# An antibody Fv against the helical face of KhpA

The surface this antibody covers on KhpA, an RNA-binding protein from Clostridia, is largely helical. It offers leucine, isoleucine, valine, alanine and phenylalanine side chains alongside positively charged lysines and arginines.

Target sequence: MSELVLFIAKSLVDNPDAVSVETKQDGDYTVIELHVAEGDMGKVIGKQGRIAKAIRTVVKAASVRENKKYMVEIA

Starting Fv: VH: EVQLEESGPELVKPGASVKISCKASGYAFVLSRMNWLRQKPGQGLEWIGWVITIIIYRNEKFKDKATLTADTSSSIVYMHLSSLTSDDNAVYFCTRTDLTDGMTYWGEGTLLTVSS VL: DILMTQTPLSLPVSLGDQASISCRSSQSLEDEDGIFPLEWYLQKPGQSPTLLIYKGTDRASGVPDRFSGSGSGTDFTLKISRVEAEDLGVYYCFQNTLLPSTFGAGTKLEVK

A model of the two together, with the target as the first chain:
Amino acid sequence: MSELVLFIAKSLVDNPDAVSVETKQDGDYTVIELHVAEGDMGKVIGKQGRIAKAIRTVVKAASVRENKKYMVEIA
Amino acid sequence: EVQLEESGPELVKPGASVKISCKASGYAFVLSRMNWLRQKPGQGLEWIGWVITIIIYRNEKFKDKATLTADTSSSIVYMHLSSLTSDDNAVYFCTRTDLTDGMTYWGEGTLLTVSS
Amino acid sequence: DILMTQTPLSLPVSLGDQASISCRSSQSLEDEDGIFPLEWYLQKPGQSPTLLIYKGTDRASGVPDRFSGSGSGTDFTLKISRVEAEDLGVYYCFQNTLLPSTFGAGTKLEVK
Repeated sequence: MSELVLFIAKSLVDNPDAVSVETKQDGDYTVIELHVAEGDMGKVIGKQGRIAKAIRTVVKAASVRENKKYMVEIA
Repeated sequence: EVQLEESGPELVKPGASVKISCKASGYAFVLSRMNWLRQKPGQGLEWIGWVITIIIYRNEKFKDKATLTADTSSSIVYMHLSSLTSDDNAVYFCTRTDLTDGMTYWGEGTLLTVSS
Repeated sequence: DILMTQTPLSLPVSLGDQASISCRSSQSLEDEDGIFPLEWYLQKPGQSPTLLIYKGTDRASGVPDRFSGSGSGTDFTLKISRVEAEDLGVYYCFQNTLLPSTFGAGTKLEVK
């Protein structure tokens, strides 16, 4: 899952070398923390959060096969 | 503009295999849901599977018939259909959903004819 | 698999009538955000289907106001307030969140 989020984020940003992903457990959820360069924050959030929502939709689609719960946080 | 460029019509013999392609353009492929569907003559729509970024799900109904693959660098999805019979005669559609807004666009379809 | 049951399968109308097409799923389609990811498509004769409604209620770009989607849980409805000749064809509902994704059998809207 973190490799998927990393792959997507690197495709969207100007500085892919600054992209990193960390995971932690929060109750039933595995939280995927996405970090990007400060100047790339708008490229992963998008206007009205549309890009962030799309990323979460991709993660949700991937997780349905595994019957697992994930959250994506963009920091 | 969003465009889907599907491979052209196929005429094949029974027992053969075919690989159908769908190239997407116009926006980021990594945020697309690409579907494959079929419509047999005079019948309704059947969902074959989707490709989302690099994730593939194929309907279990088609486990012995269809294999989905993708080339994300070229924005192309493929469907390989094997052991073809006249029961596989159909139009095969590719669709693309933009996951940022939920809009879905349809290709013109690829006509597959398996000769008797 | 989620069964999508459309009624009626054939809907003869006079132009200018209101039309109503029902779609019922064998399981609830509500996602974690409380959104029902049900789509409605129209296939005109000899053409590819086109999207009319997504997320249960949202009209696709260029779709006239006379089309509306509604519903909750397992029961969904597409309404056409005043049927025009360009609206004739086969209507499909489609669920795209629960695997495998499934279509209804279609409803043919045709002139009496």

Antibody residues are labelled VH or VL, and unlabelled residues belong to KhpA. Numbering runs sequentially along each chain. All structures and binding effects described here are computed predictions, not laboratory measurements.

At the start, the first and second VH loops lie against Leu4, Phe7 and Ser11. All three VH loops meet the stretch from Ala54 to Arg65, where VL also touches Lys60, Val64 and Arg65. Each round modifies the current lead, the best design so far.

## Round 1: VH I54G and I56V

VH Ile54 rests against Leu4 and Phe7, while VH Ile56 makes a backbone hydrogen bond to Arg65. The pair of mutations is a predicted regression from the starting design, which stays. No reliable pose emerges, so the cause is uncertain, although glycine would remove a hydrophobic contact and loosen the loop.

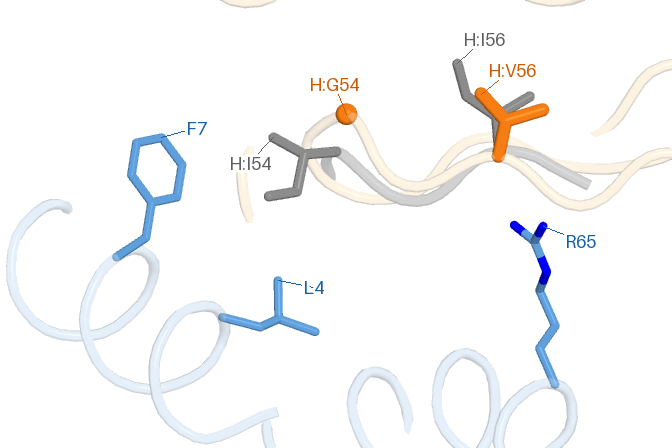
VH I54G and I56V near Leu4, Phe7 and Arg65, with old side chains gray, new ones orange and target residues blue. In every panel, a dashed line is a polar contact in that particular model; only those that persist from model to model count as bonds in the text.

## Round 2: VH V30T, W50Q, I56Q and T100K

VH Val30 contacts Phe7 and Ser11, and VH Ile56 hydrogen-bonds to Arg65. VH Trp50 grazes Ala61, as VH Thr100 does Arg50 and Ala54. Predicted binding after these mutations is weaker, and they are dropped. The variant cannot be placed with confidence; polar groups may suit the hydrophobic surface poorly, and lysine may repel Arg50.

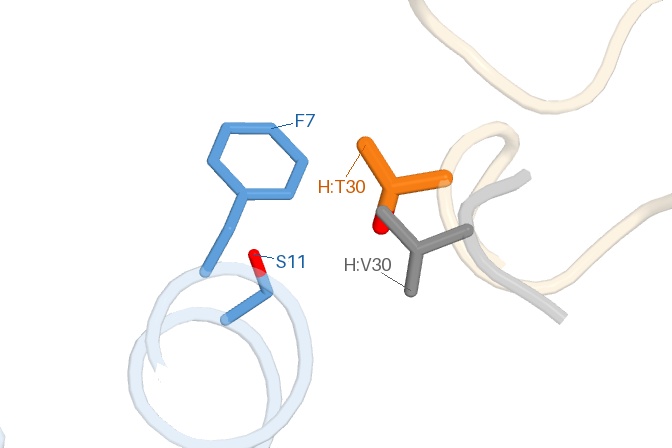
VH V30T beside Phe7 and Ser11, with the variant overlaid on the earlier pose.

## Round 3: VH I56T and VL E32S

VH Ile56 holds Arg65 by a backbone hydrogen bond, and VL Glu32 brushes Lys60. With both replaced, the binder is expected to gain affinity, and it becomes the current lead.

The new residues keep the same interactions. Elsewhere, VH Val30 reaches Leu12, while VH Ile52 leaves Val58 and VH Ile55 leaves Leu4. These shifts do not clearly explain the gain.

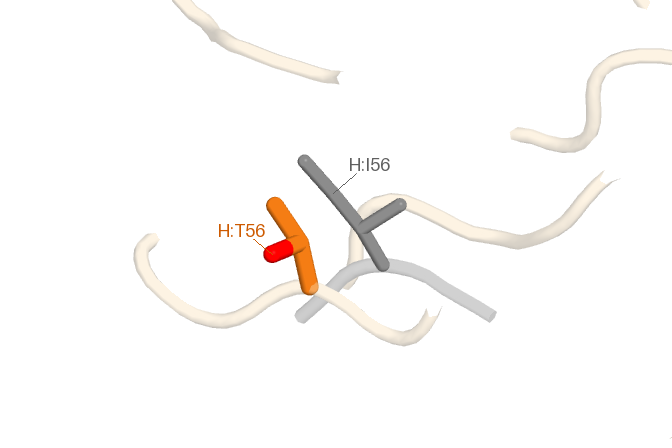
VH I56T, with no target residue near enough to be drawn.

## Round 4: VH I52V, T53V and R58Y

VH Ile52 sits on Ala61 and Ala62, VH Thr53 meets Leu4 and Phe7, and VH Arg58 has no lasting contact. The set is modelled as a step back from the current lead and is discarded.

VH Val53 adds Ile8, but VH Val52 trades the alanines for Val58, and VH Trp50 loses Ala62 and Arg65. Poorer coverage of the alanines may outweigh the additions.

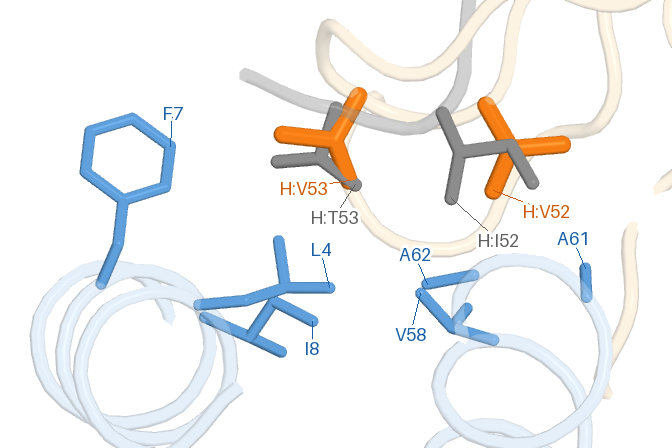
VH T53V and I52V among Leu4, Phe7, Ile8, Val58, Ala61 and Ala62.

## Round 5: VH L99G and G102D, VL S32E

VH Leu99 skims Arg50, Ala54 and Thr57, VH Gly102 makes no steady contact, and VL Ser32 brushes Lys60. Computed binding after the mutations is stronger, and all are carried forward.

VH Gly99 lightly touches Ala54 and Thr57, VH Asp102 grazes Thr57, and the restored VL Glu32 lies against Lys69. Added negative charge plausibly complements this basic surface, though glycine may also help the loop settle.

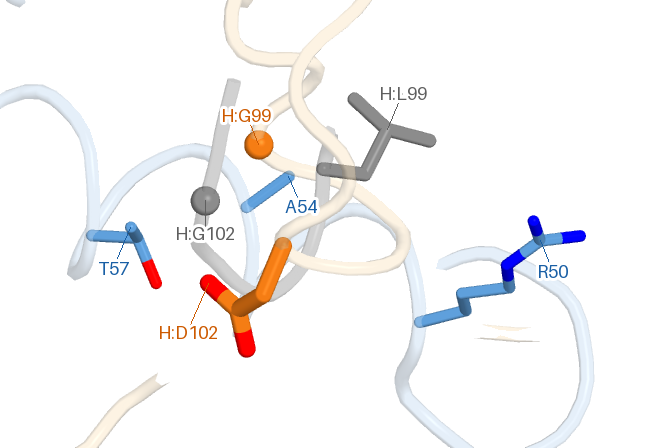
VH L99G and G102D near Arg50, Ala54 and Thr57.

## Round 6: VH A28P and T53V, VL F36Y and N96S

Of the residues replaced, only VH Thr53 has a steady partner, Phe7. The variant shows a predicted gain in affinity and becomes the current lead.

VH Val53 covers both Leu4 and Phe7. VH Val30 gains Phe7 and VH Thr100 forms a backbone hydrogen bond to Lys53, although VH Ile52 and Ile55 lose some packing. Exchanging a hydroxyl for a methyl should suit this nonpolar patch, but VH T53V also figures in the round 4 loss and cannot take sole credit.

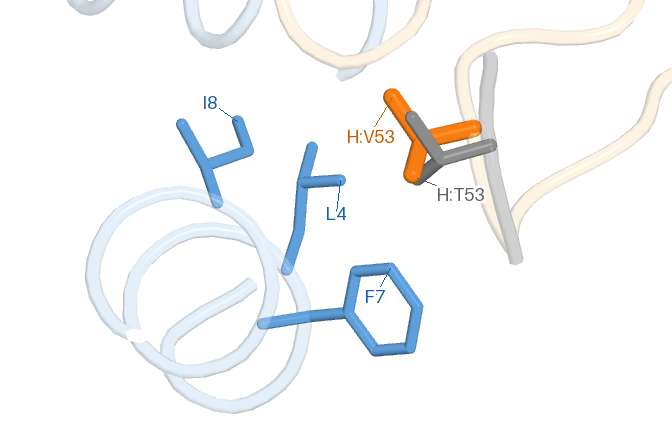
VH T53V beside Leu4, Phe7 and Ile8.

## Round 7: VH L31W, V53P and T100N

VH Leu31 nestles against Ile51, Ala54 and Ile55, VH Val53 covers Leu4 and Phe7, and VH Thr100 bonds to Lys53. The prediction is a large regression, so the current lead stands. No dependable pose is available to explain it. Tryptophan may be too bulky, and proline may distort its loop.

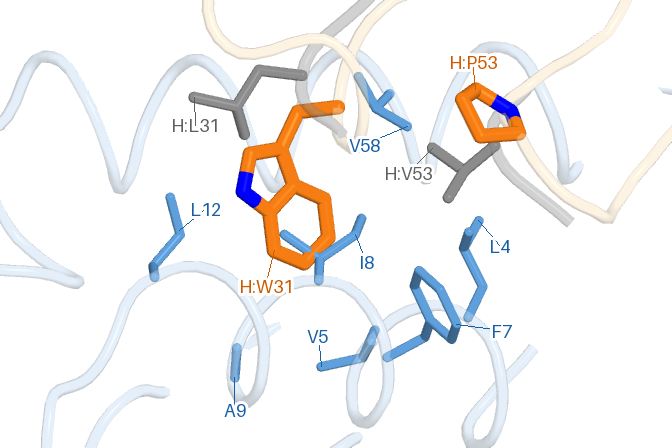
VH L31W and V53P overlaid on the earlier pose, near Leu4, Phe7, Ile8, Leu12 and Val58.

## Round 8: VH L31F, I54F and D101G, VL T97W

VH Leu31 contacts Ile51, Ala54 and Ile55, and VH Ile54 contacts Glu3, Leu4 and Phe7. VH Asp101 just reaches Lys53, as VL Thr97 does Val64. Modelled binding afterwards is far weaker, and the set is rejected.

VH Phe31 adds Ile8, Leu12 and Val58, while VH Phe54 and VL Trp97 keep the old partners. However, VH Val30 loses Ser11 and Leu12, VH Gly99 loses its hydrogen bond to Thr57, and VH Gly101 is out of contact. The ring at VH 31 may gain its contacts by displacing its neighbour.

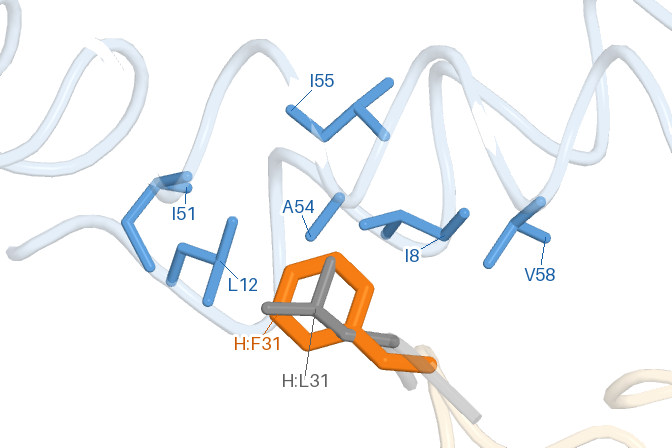
VH L31F among Ile8, Leu12, Ile51, Ala54, Ile55 and Val58.

## Round 9: VH I55R and D102G

In the current lead, VH Ile55 lies against Leu4 and Arg65, and VH Asp102 forms a salt bridge with Lys53. The mutations bring an expected loss in affinity and are not kept.

VH Arg55 touches Met1 and pairs with Glu66, but the Lys53 bridge disappears, along with backbone hydrogen bonds to Arg65 and Thr57. The new ion pair apparently fails to repay these losses.

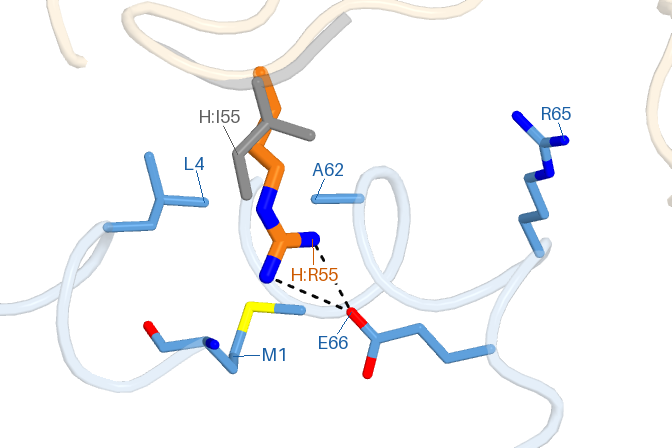
VH I55R with Met1, Leu4, Ala62, Arg65 and Glu66.

## Round 10: VH V53D and VL D31E

VH Val53 rests on Leu4 and Phe7, and VL Asp31 pairs with Lys60. The computed result is a steep fall from the current lead, which is retained.

The antibody adopts a different pose, with VH Asp53 bridging to Arg56 and Lys60 and VL Glu31 to Lys47. Burying a carboxylate against leucine and phenylalanine is costly, which probably disfavors the original arrangement.

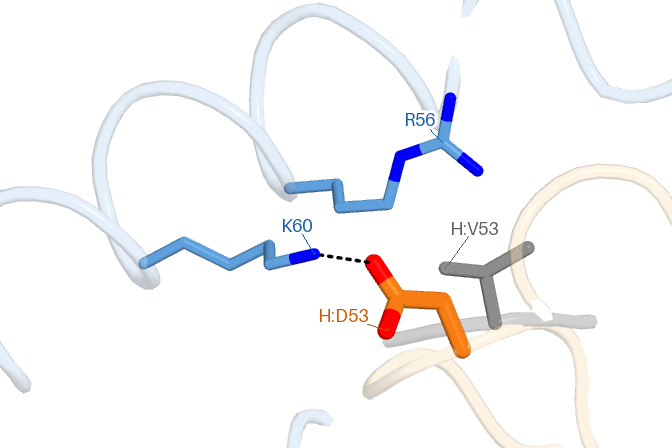
VH V53D near Arg56 and Lys60, with the old binder overlaid on the new pose.

## Round 11: VL I35G and L99A

VL Ile35 grazes Lys60, while VL Leu99 leans on Val64 and Arg65. Binding after these truncations is predicted to be weaker, and neither is kept. VL Gly35 loses contact and VL Ala99 only brushes Val64, suggesting that alanine is too short to bury this part of the helix.

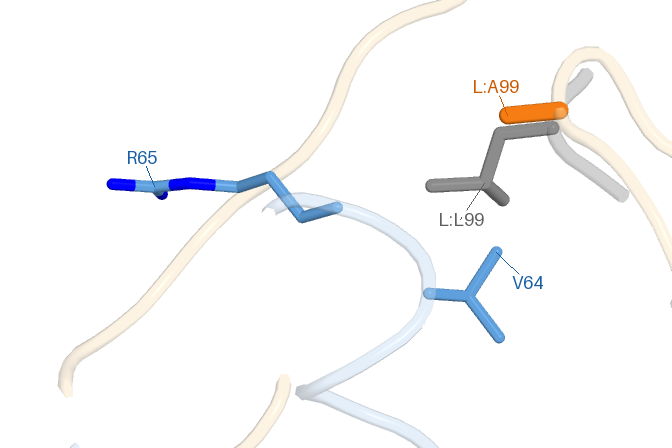
VL L99A beside Val64 and Arg65.

## Round 12: VH Y27F, L31I and Y57R, VL D31E

VH Tyr27 skims Ala54, and VH Leu31 contacts Ile51, Ala54 and Ile55. VH Tyr57 lies against Arg65, and VL Asp31 pairs with Lys60. The variant shows a large predicted loss in affinity and is set aside.

VH Phe27 and VL Glu31 preserve the old contacts, while VH Ile31 exchanges Ile55 for Ile8. VH Arg57 hydrogen-bonds to the Ala62 backbone but brings its positive charge close to Arg65. Repulsion and altered packing may both contribute.

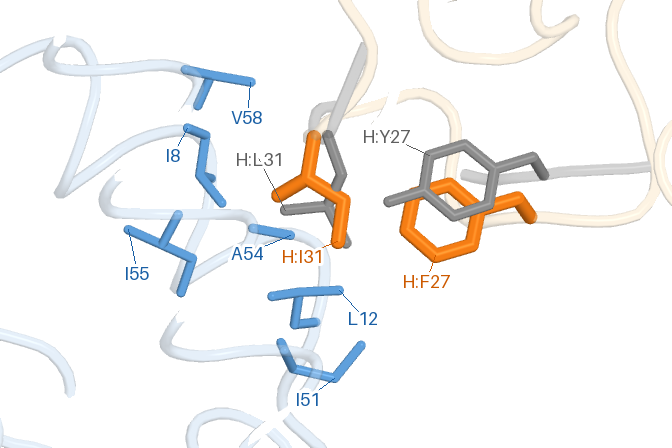
VH L31I and Y27F near Ile8, Leu12, Ile51, Ala54, Ile55 and Val58.

## Round 13: VH I52V, I54Y and I55L, VL L98Y

The VH isoleucines together cover Glu3, Leu4, Phe7, Ala61, Ala62 and Arg65, and VL Leu98 grazes Val64. The combination is a modelled regression, leaving the current lead in place.

VH Tyr54 retains Leu4 and Phe7 and hydrogen-bonds to the Leu4 backbone. Yet VH Val52 and Leu55 make only glancing contact, VL Tyr98 has no steady partner, and VH Thr100 loses its bond to Lys53. Looser packing is a likely cause.

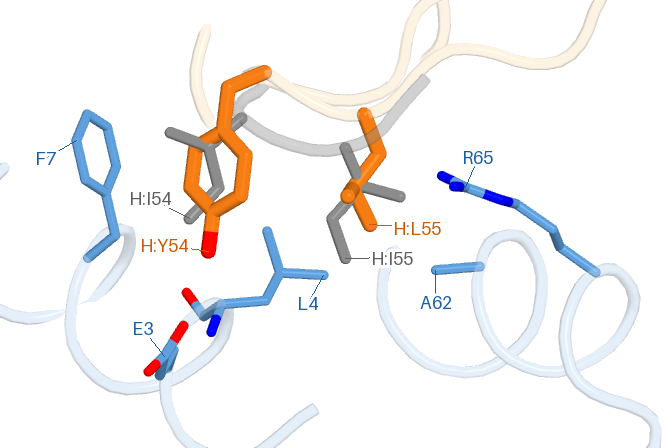
VH I54Y and I55L with Glu3, Leu4, Phe7, Ala62 and Arg65.

## Round 14: VH Y27I and V53I

VH Tyr27 lightly touches Ala54, and VH Val53 covers Leu4 and Phe7. Computed binding after the pair is weaker, so both are dropped.

VH Ile53 adds Ile8 and VH Ile27 loses contact. VH Leu31 slips off Ile51 and Ile55, and the hydrogen bond to Thr57 breaks. Either the added bulk or the missing tyrosine could unsettle the adjoining loops.

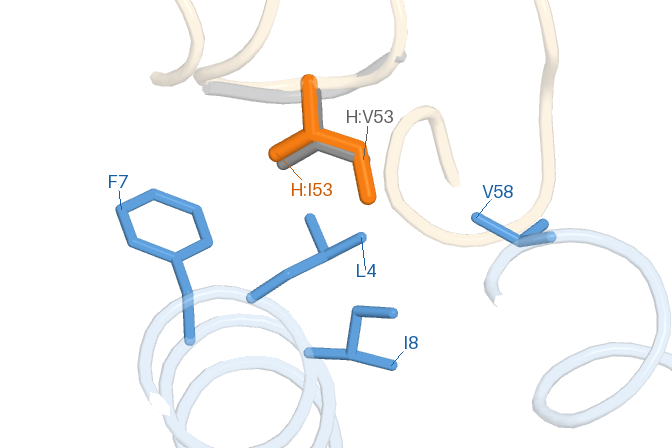
VH V53I among Leu4, Phe7, Ile8 and Val58.

## Round 15: VH V30G and S32M

VH Val30 fits against Phe7, Ile8, Ser11 and Leu12, while VH Ser32 brushes Val58. The binder is expected to lose much affinity relative to the current lead, and the pair is rejected.

VH Gly30 only grazes Ile8 and Val58, and VH Met32 finds no steady partner. VH Pro28 reaches Leu12, but probably cannot replace the surface that valine buries.

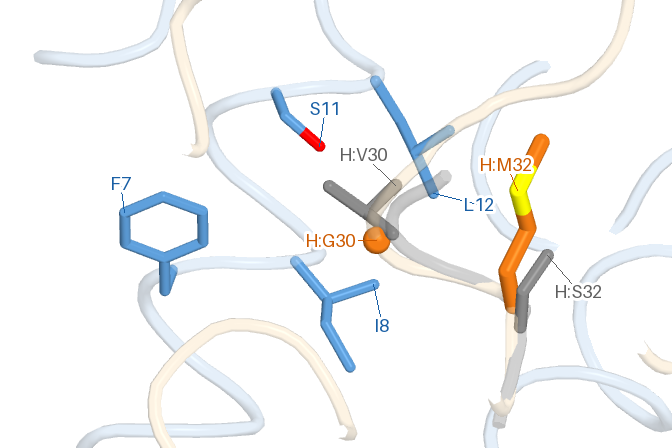
VH V30G and S32M near Phe7, Ile8, Ser11 and Leu12.

## The resulting design

The best design is that of round 6, predicted to bind far better than the start, with a confidently modelled interface. It carries VH A28P, T53V, I56T, L99G and G102D, and VL F36Y and N96S.

Final Fv: VH: EVQLEESGPELVKPGASVKISCKASGYPFVLSRMNWLRQKPGQGLEWIGWVIVIITYRNEKFKDKATLTADTSSSIVYMHLSSLTSDDNAVYFCTRTDGTDDMTYWGEGTLLTVSS VL: DILMTQTPLSLPVSLGDQASISCRSSQSLEDEDGIYPLEWYLQKPGQSPTLLIYKGTDRASGVPDRFSGSGSGTDFTLKISRVEAEDLGVYYCFQSTLLPSTFGAGTKLEVK

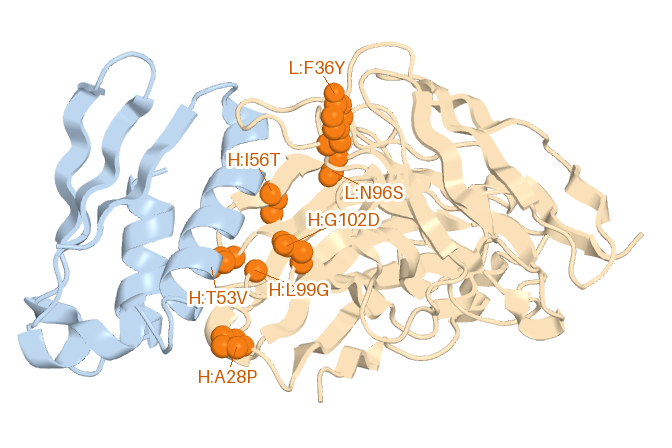
The final complex, with KhpA pale blue, the Fv pale orange and side chains that differ from the start as orange spheres.

## What KhpA wants from a binder

The predictions favor a closely fitted aliphatic core. VH Val30, Val53 and Ile54 cover the helix around Phe7, VH Leu31 meets Ile51, Ala54 and Ile55, and VH Ile52 covers Ala61 and Ala62. VH Trp50, Ile55 and Tyr57 join VL Leu99 in supplying large nonpolar or aromatic side chains around Arg65.

Around that core they favor acidic residues: VH Asp102 for Lys53, VL Asp31 and Asp33 for Lys60, and VL Glu32 beside Lys69. Small residues, VH Thr56, Gly99 and Thr100, make backbone hydrogen bonds to Arg65, Thr57 and Lys53 respectively.

Because the mutations come in groups, individual preferences remain inferences. The predictions argue against trimming the core side chains, replacing VH Leu31 with an aromatic residue or isoleucine, putting aspartate or proline at VH 53, and placing positive charge beside Arg65. They favor preserving the fit of neighbouring loops over adding contacts at any one position.